User: What chemical problem does this site on the bacterial ribosomal protein bS20 pose?

Model: The site is largely helical and mixes arginines and lysines with small and nonpolar side chains. A binder has to accommodate positive charge while covering enough surface to offset the cost of displacing water. All structures and outcomes here, whether gains, losses or ties, are computational estimates rather than measurements.

User: Here is the target: MAKRIKSGLKRRRQNEVRRNRNRAVRTRVRNAIKVLRAAITSGDAGQVKELLPRTVSVIEGGVRKGVFQRNTASRYKSRLTVQANAVLQPKQS

And the starting minibinder: PSREERVQAILDALLEKYEERGGSKSFSVIKEIVNAVTEKYEDSVEDDEIFEAIDLFFEILNQ

Computed backbone of the complex, before any changes:
Amino acid sequence: MAKRIKSGLKRRRQNEVRRNRNRAVRTRVRNAIKVLRAAITSGDAGQVKELLPRTVSVIEGGVRKGVFQRNTASRYKSRLTVQANAVLQPKQS
Amino acid sequence: PSREERVQAILDALLEKYEERGGSKSFSVIKEIVNAVTEKYEDSVEDDEIFEAIDLFFEILNQ
Repeated sequence: MAKRIKSGLKRRRQNEVRRNRNRAVRTRVRNAIKVLRAAITSGDAGQVKELLPRTVSVIEGGVRKGVFQRNTASRYKSRLTVQANAVLQPKQS
Repeated sequence: PSREERVQAILDALLEKYEERGGSKSFSVIKEIVNAVTEKYEDSVEDDEIFEAIDLFFEILNQ
């Protein structure tokens, strides 16, 4: 088999590279959500206050890069914001 | 395994790790638990399965 890239092999390798970069973006989004959720669960208001805007920005970046669906992102941002506010302002109904 | 079984397996692993850490709800411990457990499953399950298990874990801890 020739070492040089043929049309079919080049396309498959390009797809692998694209998938790996998309995985890295998805991992970043996933980790940001996990860390914020951990802060919310622990009731650490200082961490929640710092992490919430960062997590929202990371989620929005994932949507812009096409790795995270817009509707899914909107649900997560809304849930995370409500949960975070409950820690920051516990009088909320 | 079904989707429900995959979610339950992750949840069970989260709860087991939580008990191993003495039931601490500190941010650093909870962060370690979630990251360590979910990392094992990231290549074998869908992202929303992981997040669902994490949601259930947090709901249990907040009871």

What does F27P/F51E do to the binder?

Model: The starting design has no reliable docked position, so neither phenylalanine has known partners. The mutant is inferior by the score and is dropped. It too fails to dock convincingly, leaving the cause unclear, though proline can disrupt a helix.

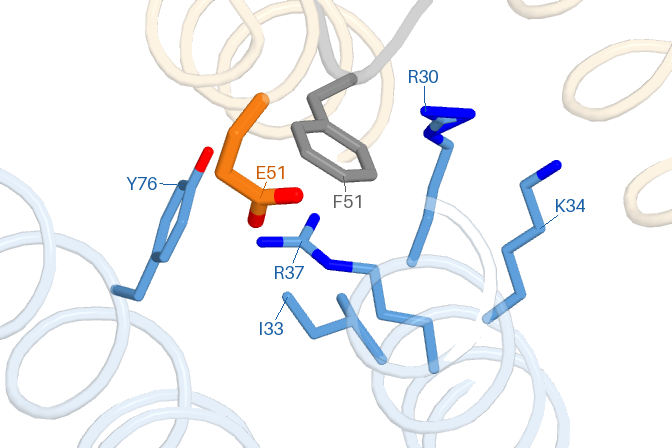
F51E near target R30, I33, K34, R37 and Y76, with the old side chain gray, the new one orange and target residues blue. These views use one predicted model apiece and draw its polar contacts as dashes; only those that persist from model to model count as bonds in the text.

User: What about A13D/D47E?

Model: These positions, in helices 1 and 3, likewise have no assignable contacts. The pair is predicted to improve binding and becomes the parent, the design that further changes build on. E47 hydrogen-bonds to target T27 and forms a salt bridge with target R30, while D13 has no lasting contact. Glutamate's extra reach may help, although the two changes aren't separated.

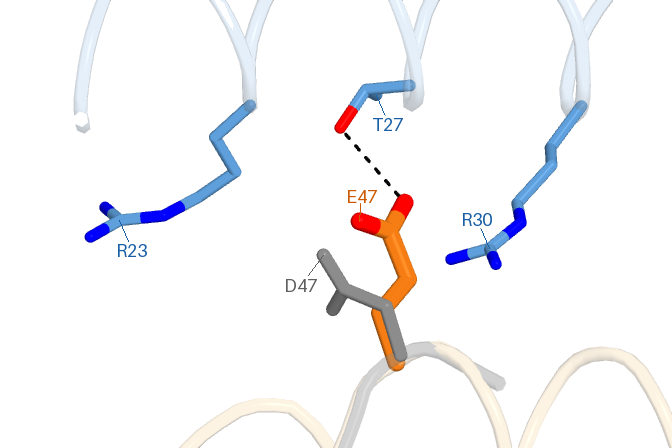
D47E beside target R23, T27 and R30, with the old binder overlaid on the new pose.

User: And E59Q/N62L?

Model: In helix 3, E59 pairs with target R79, and N62 grazes target Q83. This mutant is predicted to impair binding and is discarded. Its placement becomes uncertain, and either the lost charge or the lost polar amide could be responsible.

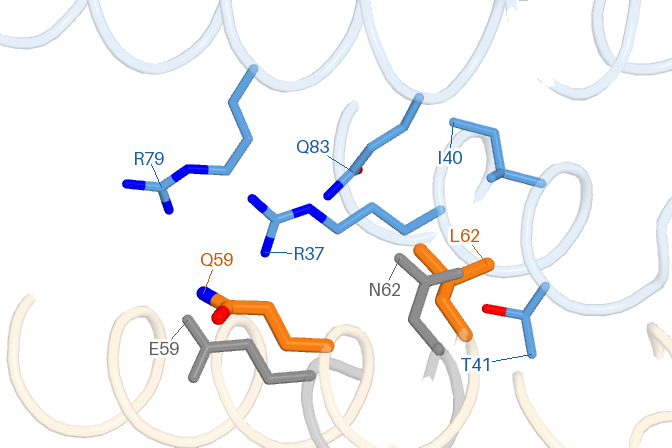
E59Q and N62L with target R37, I40, T41, R79 and Q83.

User: How does I30L fare?

Model: I30, in helix 2, rests against target A38. Leucine is superior by the score and joins the parent. It keeps that contact and adds target T41 and S42. Branching farther from the backbone probably lets it cover more of these small residues.

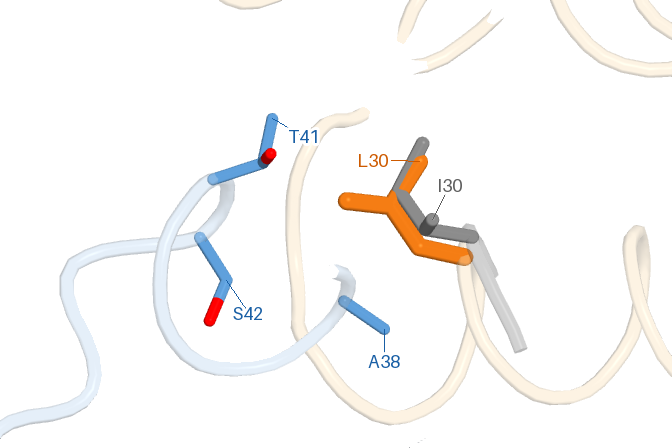
I30L beside target A38, T41 and S42.

User: What happens with V34E/E47D/F58Y/L61A?

Model: V34 lies against target K34, and E47 holds target T27 and R30. F58 covers target R37, A38 and T41, and L61 also meets that threonine. The mutant is far inferior by the score and is rejected. No dependable pose remains, and with four contacts altered, none can be singled out.

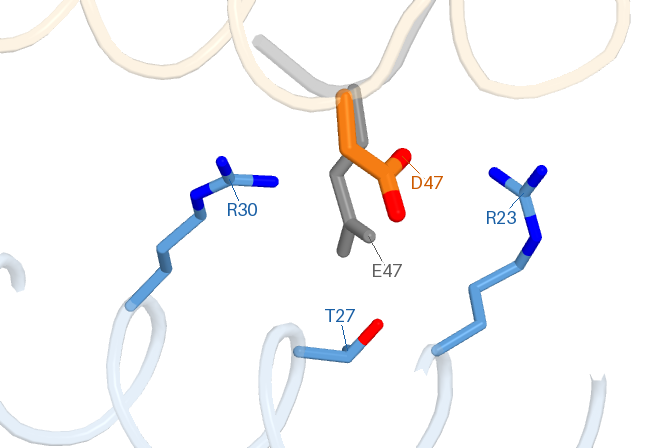
E47D with target R23, T27 and R30, the mutant overlaid on the parent's pose.

User: What about L56E?

Model: L56 is in helix 3 but has no consistent target partner. Predicted binding is essentially unchanged, so the parent stays. Glutamate finds no partner either, suggesting that added negative charge does little when it meets nothing on the target.

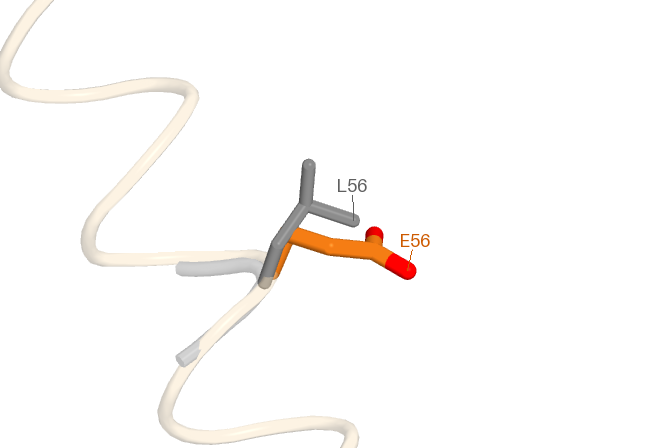
L56E, with no target residue near enough to draw.

User: And E59D/N62H?

Model: In the current parent, E59 pairs with target R37, and N62 brushes target T41. The mutant is about level by the score and isn't adopted. D59 bridges both target R37 and R79, while H62 has no steady contact. Either the extra salt bridge is worth little or the histidine offsets it.

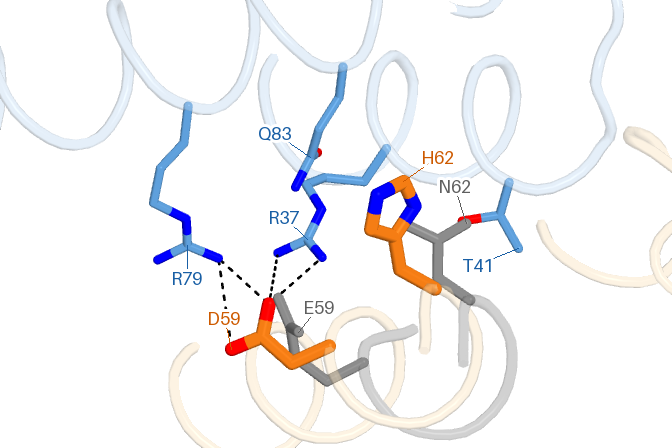
E59D and N62H with target R37, T41, R79 and Q83.

User: What does F51L/L61I do?

Model: F51, in helix 3, nestles against target R30, I33 and Y76, while L61 touches target T41. The pair is predicted to impair binding severely and is dropped. Docking becomes unreliable although both replacements are nonpolar, so shape probably matters at one or both positions.

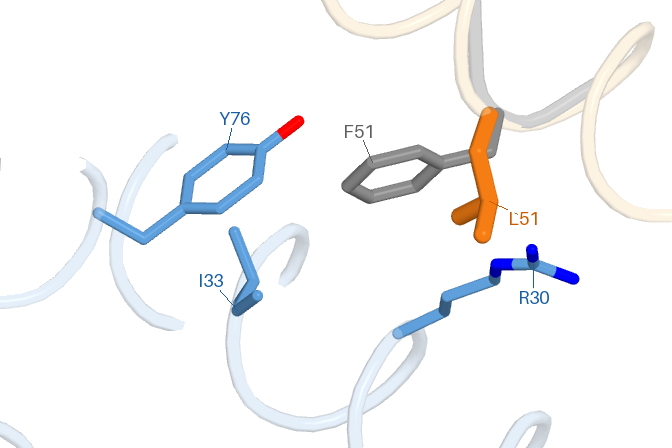
F51L with target R30, I33 and Y76, the mutant overlaid on the parent's pose.

User: What about F58M?

Model: F58 spans target R37, A38 and T41. Methionine is far inferior by the score, so phenylalanine stays. This single change is enough to lose a credible pose. A flat, rigid ring probably covers the alanine and the arginine's carbon chain better than a slender, flexible side chain can.

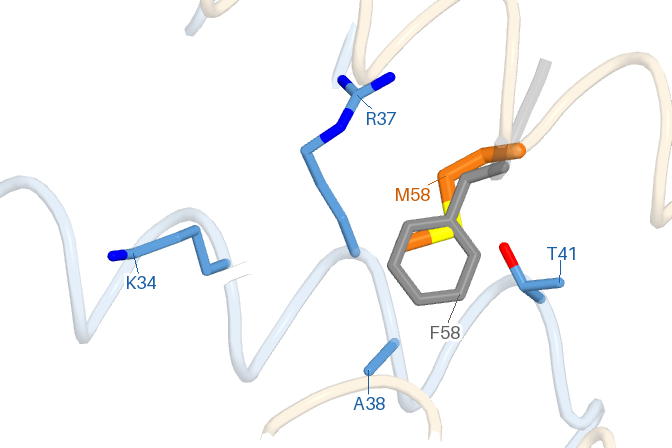
F58M beside target K34, R37, A38 and T41.

User: And L14F/E47D/F51E/F58Y?

Model: L14, in helix 1, has no regular target contact. E47 binds target T27 and R30, F51 meets target R30, I33 and Y76, and F58 covers the patch around target A38. Predicted binding is greatly impaired, and the mutant is rejected. It has no trustworthy placement. Putting a charge beside target I33 could be costly, but that is only one candidate cause.

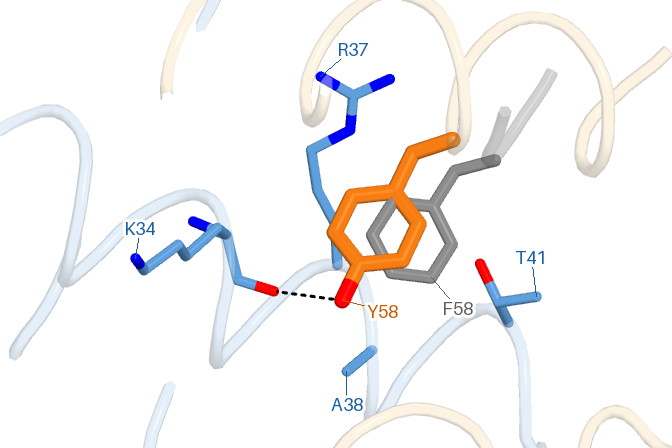
F58Y with target K34, R37, A38 and T41.

User: How does D48F/N62S fare?

Model: Both sit in helix 3, where D48 skims target R30 and N62 skims target T41. The mutant is inferior by the score and isn't kept. The new residues make the same faint contacts, which leaves the decline unexplained.

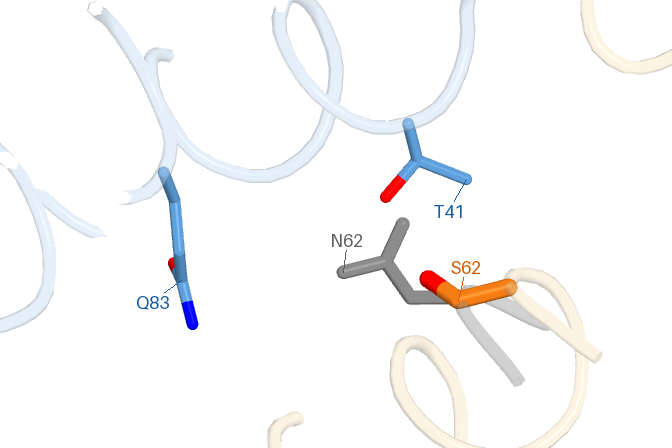
N62S near target T41 and Q83.

User: What about F51Y/F58T?

Model: F51 sits against target R30, I33 and Y76, and F58 against target R37, A38 and T41. These changes are predicted to impair binding sharply, and the parent stands. No convincing complex emerges. Losing the ring at 58 might suffice, as it does with methionine, so tyrosine at 51 can't be judged separately.

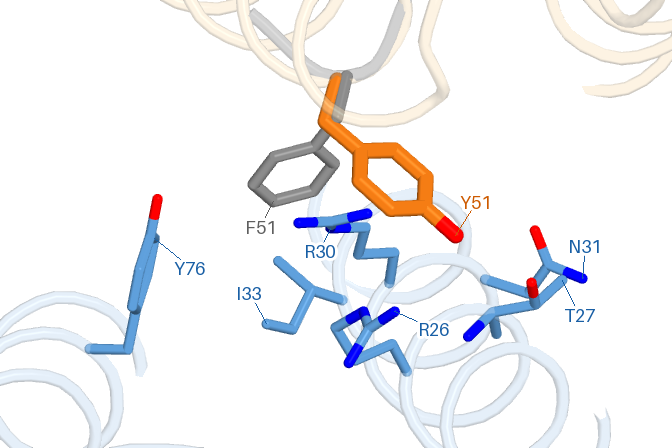
F51Y with target R26, T27, R30, N31, I33 and Y76, the mutant overlaid on the parent's pose.

User: And T38I/E47D/F58E/L61P?

Model: Binder T38, in helix 2, hydrogen-bonds to target K34. E47 engages target T27 and R30, F58 covers target R37, A38 and T41, and L61 meets T41 too. By the score this mutant is far inferior, and it is discarded. Docking is again uncertain. The lost hydroxyl, shorter acid, missing ring and helix-breaking proline could all contribute.

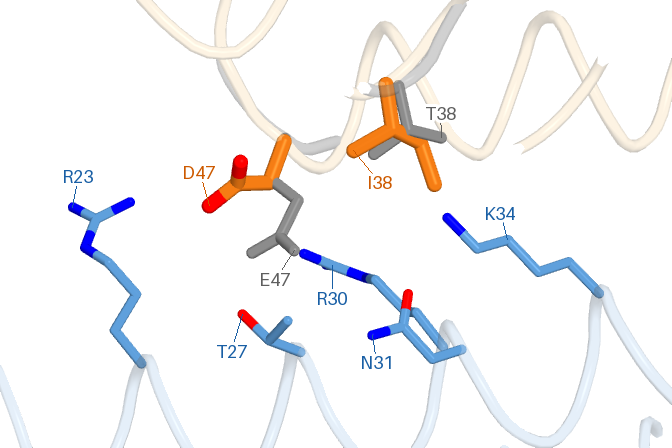
E47D and T38I with target R23, T27, R30, N31 and K34, the mutant overlaid on the parent's pose.

User: What does F27L/E47D do?

Model: F27, in helix 2, contacts target V35, A38, A39, Q47 and L51, while binder E47 holds target T27 and R30. The pair is predicted to impair binding and is dropped. L27 keeps target A38, A39 and Q47 but loses V35 and L51. D47 only grazes target R30, without the hydrogen bond or salt bridge. Both replacements appear to fall short of their partners.

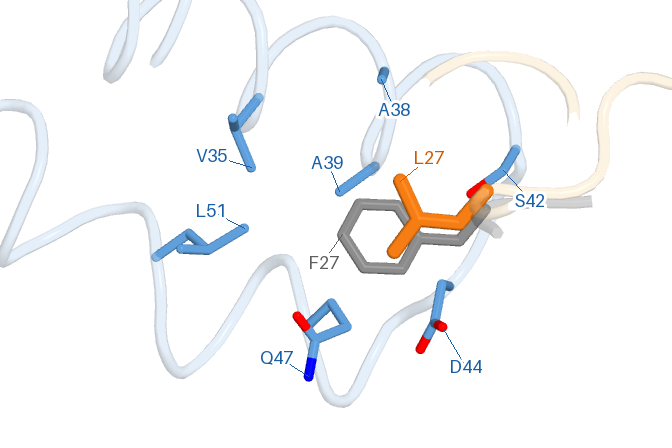
F27L among target V35, A38, A39, S42, D44, Q47 and L51.

User: What about T38M/F58Y?

Model: Binder T38 hydrogen-bonds to target K34, and F58 lies over target R37, A38 and T41. The mutant is far inferior by the score and is rejected. It has no reliable pose. Methionine gives up threonine's hydroxyl, and tyrosine adds one that may fit poorly. Every mutant with Y58 fares badly, but each carries other changes.

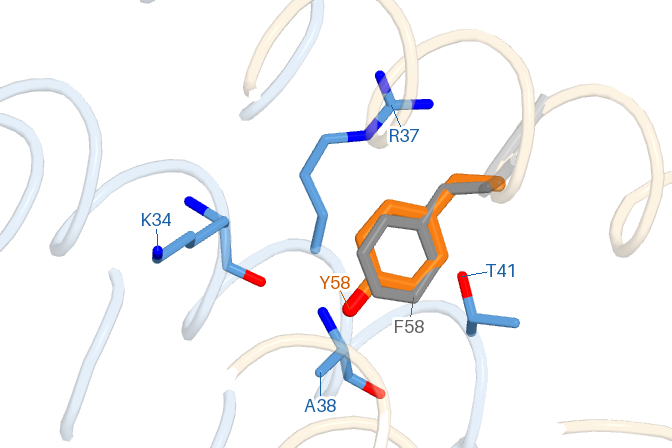
F58Y with target K34, R37, A38 and T41, the mutant overlaid on the parent's pose.

User: And S28Q/E59R?

Model: S28, in helix 2, has no stable target contact, and E59 forms a salt bridge with target R37. The pair is predicted to improve binding and becomes the parent. Q28 has no partner, and R59 sits near the like-charged target R79, so the contacts don't explain the gain. The salt bridge seems dispensable, which also cautions against blaming charge loss for E59Q/N62L.

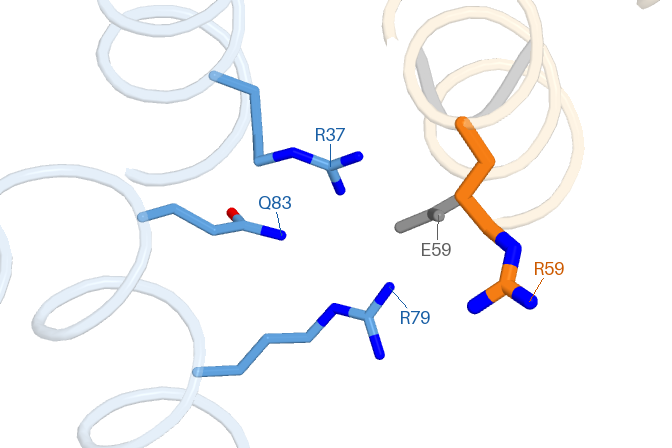
E59R near target R37, R79 and Q83.

User: How does I10V/E19R/E42K/E46D fare?

Model: I10 and E19 are in helix 1, E42 is in helix 2, and E46 is in a loop. None consistently touches the target. The mutant is superior by the score, and all four changes carry forward. The replacements make no steady contacts either. An effect on the binder's own fold is possible, but unproven.

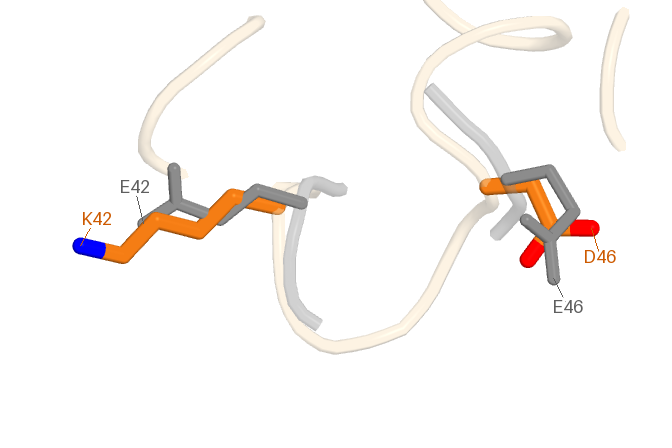
E42K and E46D, with no target residue near enough to draw.

User: What about F27S/L30Q?

Model: F27 covers target V35, A38, A39, Q47 and L51, and binder L30 covers target A38, T41 and S42. The pair is predicted to impair binding drastically and is rejected. The binder adopts a different pose, where S27 has no lasting contact and Q30 just brushes target N71. Making both residues polar probably removes a hydrophobic anchor.

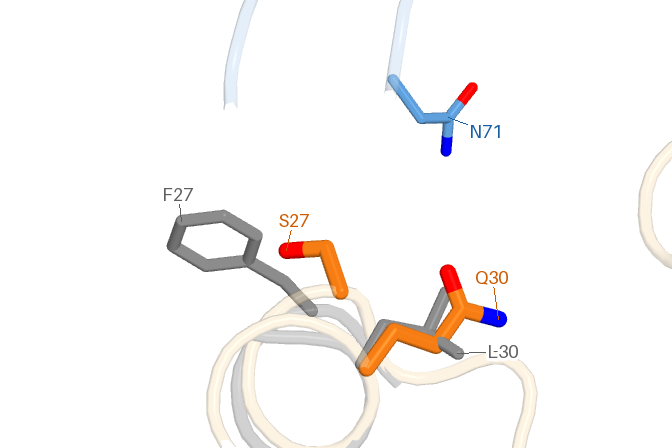
F27S and L30Q with target N71, the old binder overlaid on the new pose.

User: Which design is best overall?

Model: The one combining A13D/D47E, I30L, S28Q/E59R and I10V/E19R/E42K/E46D. It is far superior to the start by the score, and its interface is predicted with confidence.

Its sequence is: PSREERVQAVLDDLLEKYRERGGSKSFQVLKEIVNAVTEKYKDSVDEDEIFEAIDLFFRILNQ

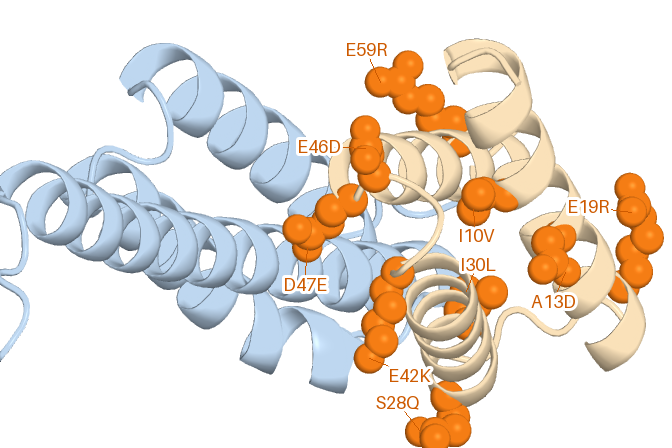
The final complex, with the target pale blue, the binder pale orange and side chains that differ from the start as orange spheres.

User: So what does this target want from a binder?

Model: The predictions favor well-fitted nonpolar side chains from helices 2 and 3. Binder F27, L30 and F58 surround target A38, and F51 lies against target R30, I33 and Y76. Single changes support leucine over isoleucine at 30 and phenylalanine over methionine at 58, while the case for F27 and F51 rests on combined changes. Binder I54 and L61 add packing against target K34 and T41, respectively.

Around these, the predictions favor polar groups that reach a partner. Binder E47 engages target T27 and R30, and T38 hydrogen-bonds to target K34. In the final model, D55 also pairs with target R37 and N62 hydrogen-bonds to target T41.

They argue against shrinking the phenylalanines, making the packing residues polar, or shortening E47. Nor do they reward acid everywhere: it brings no gain at 56, and the best design carries arginine at 59.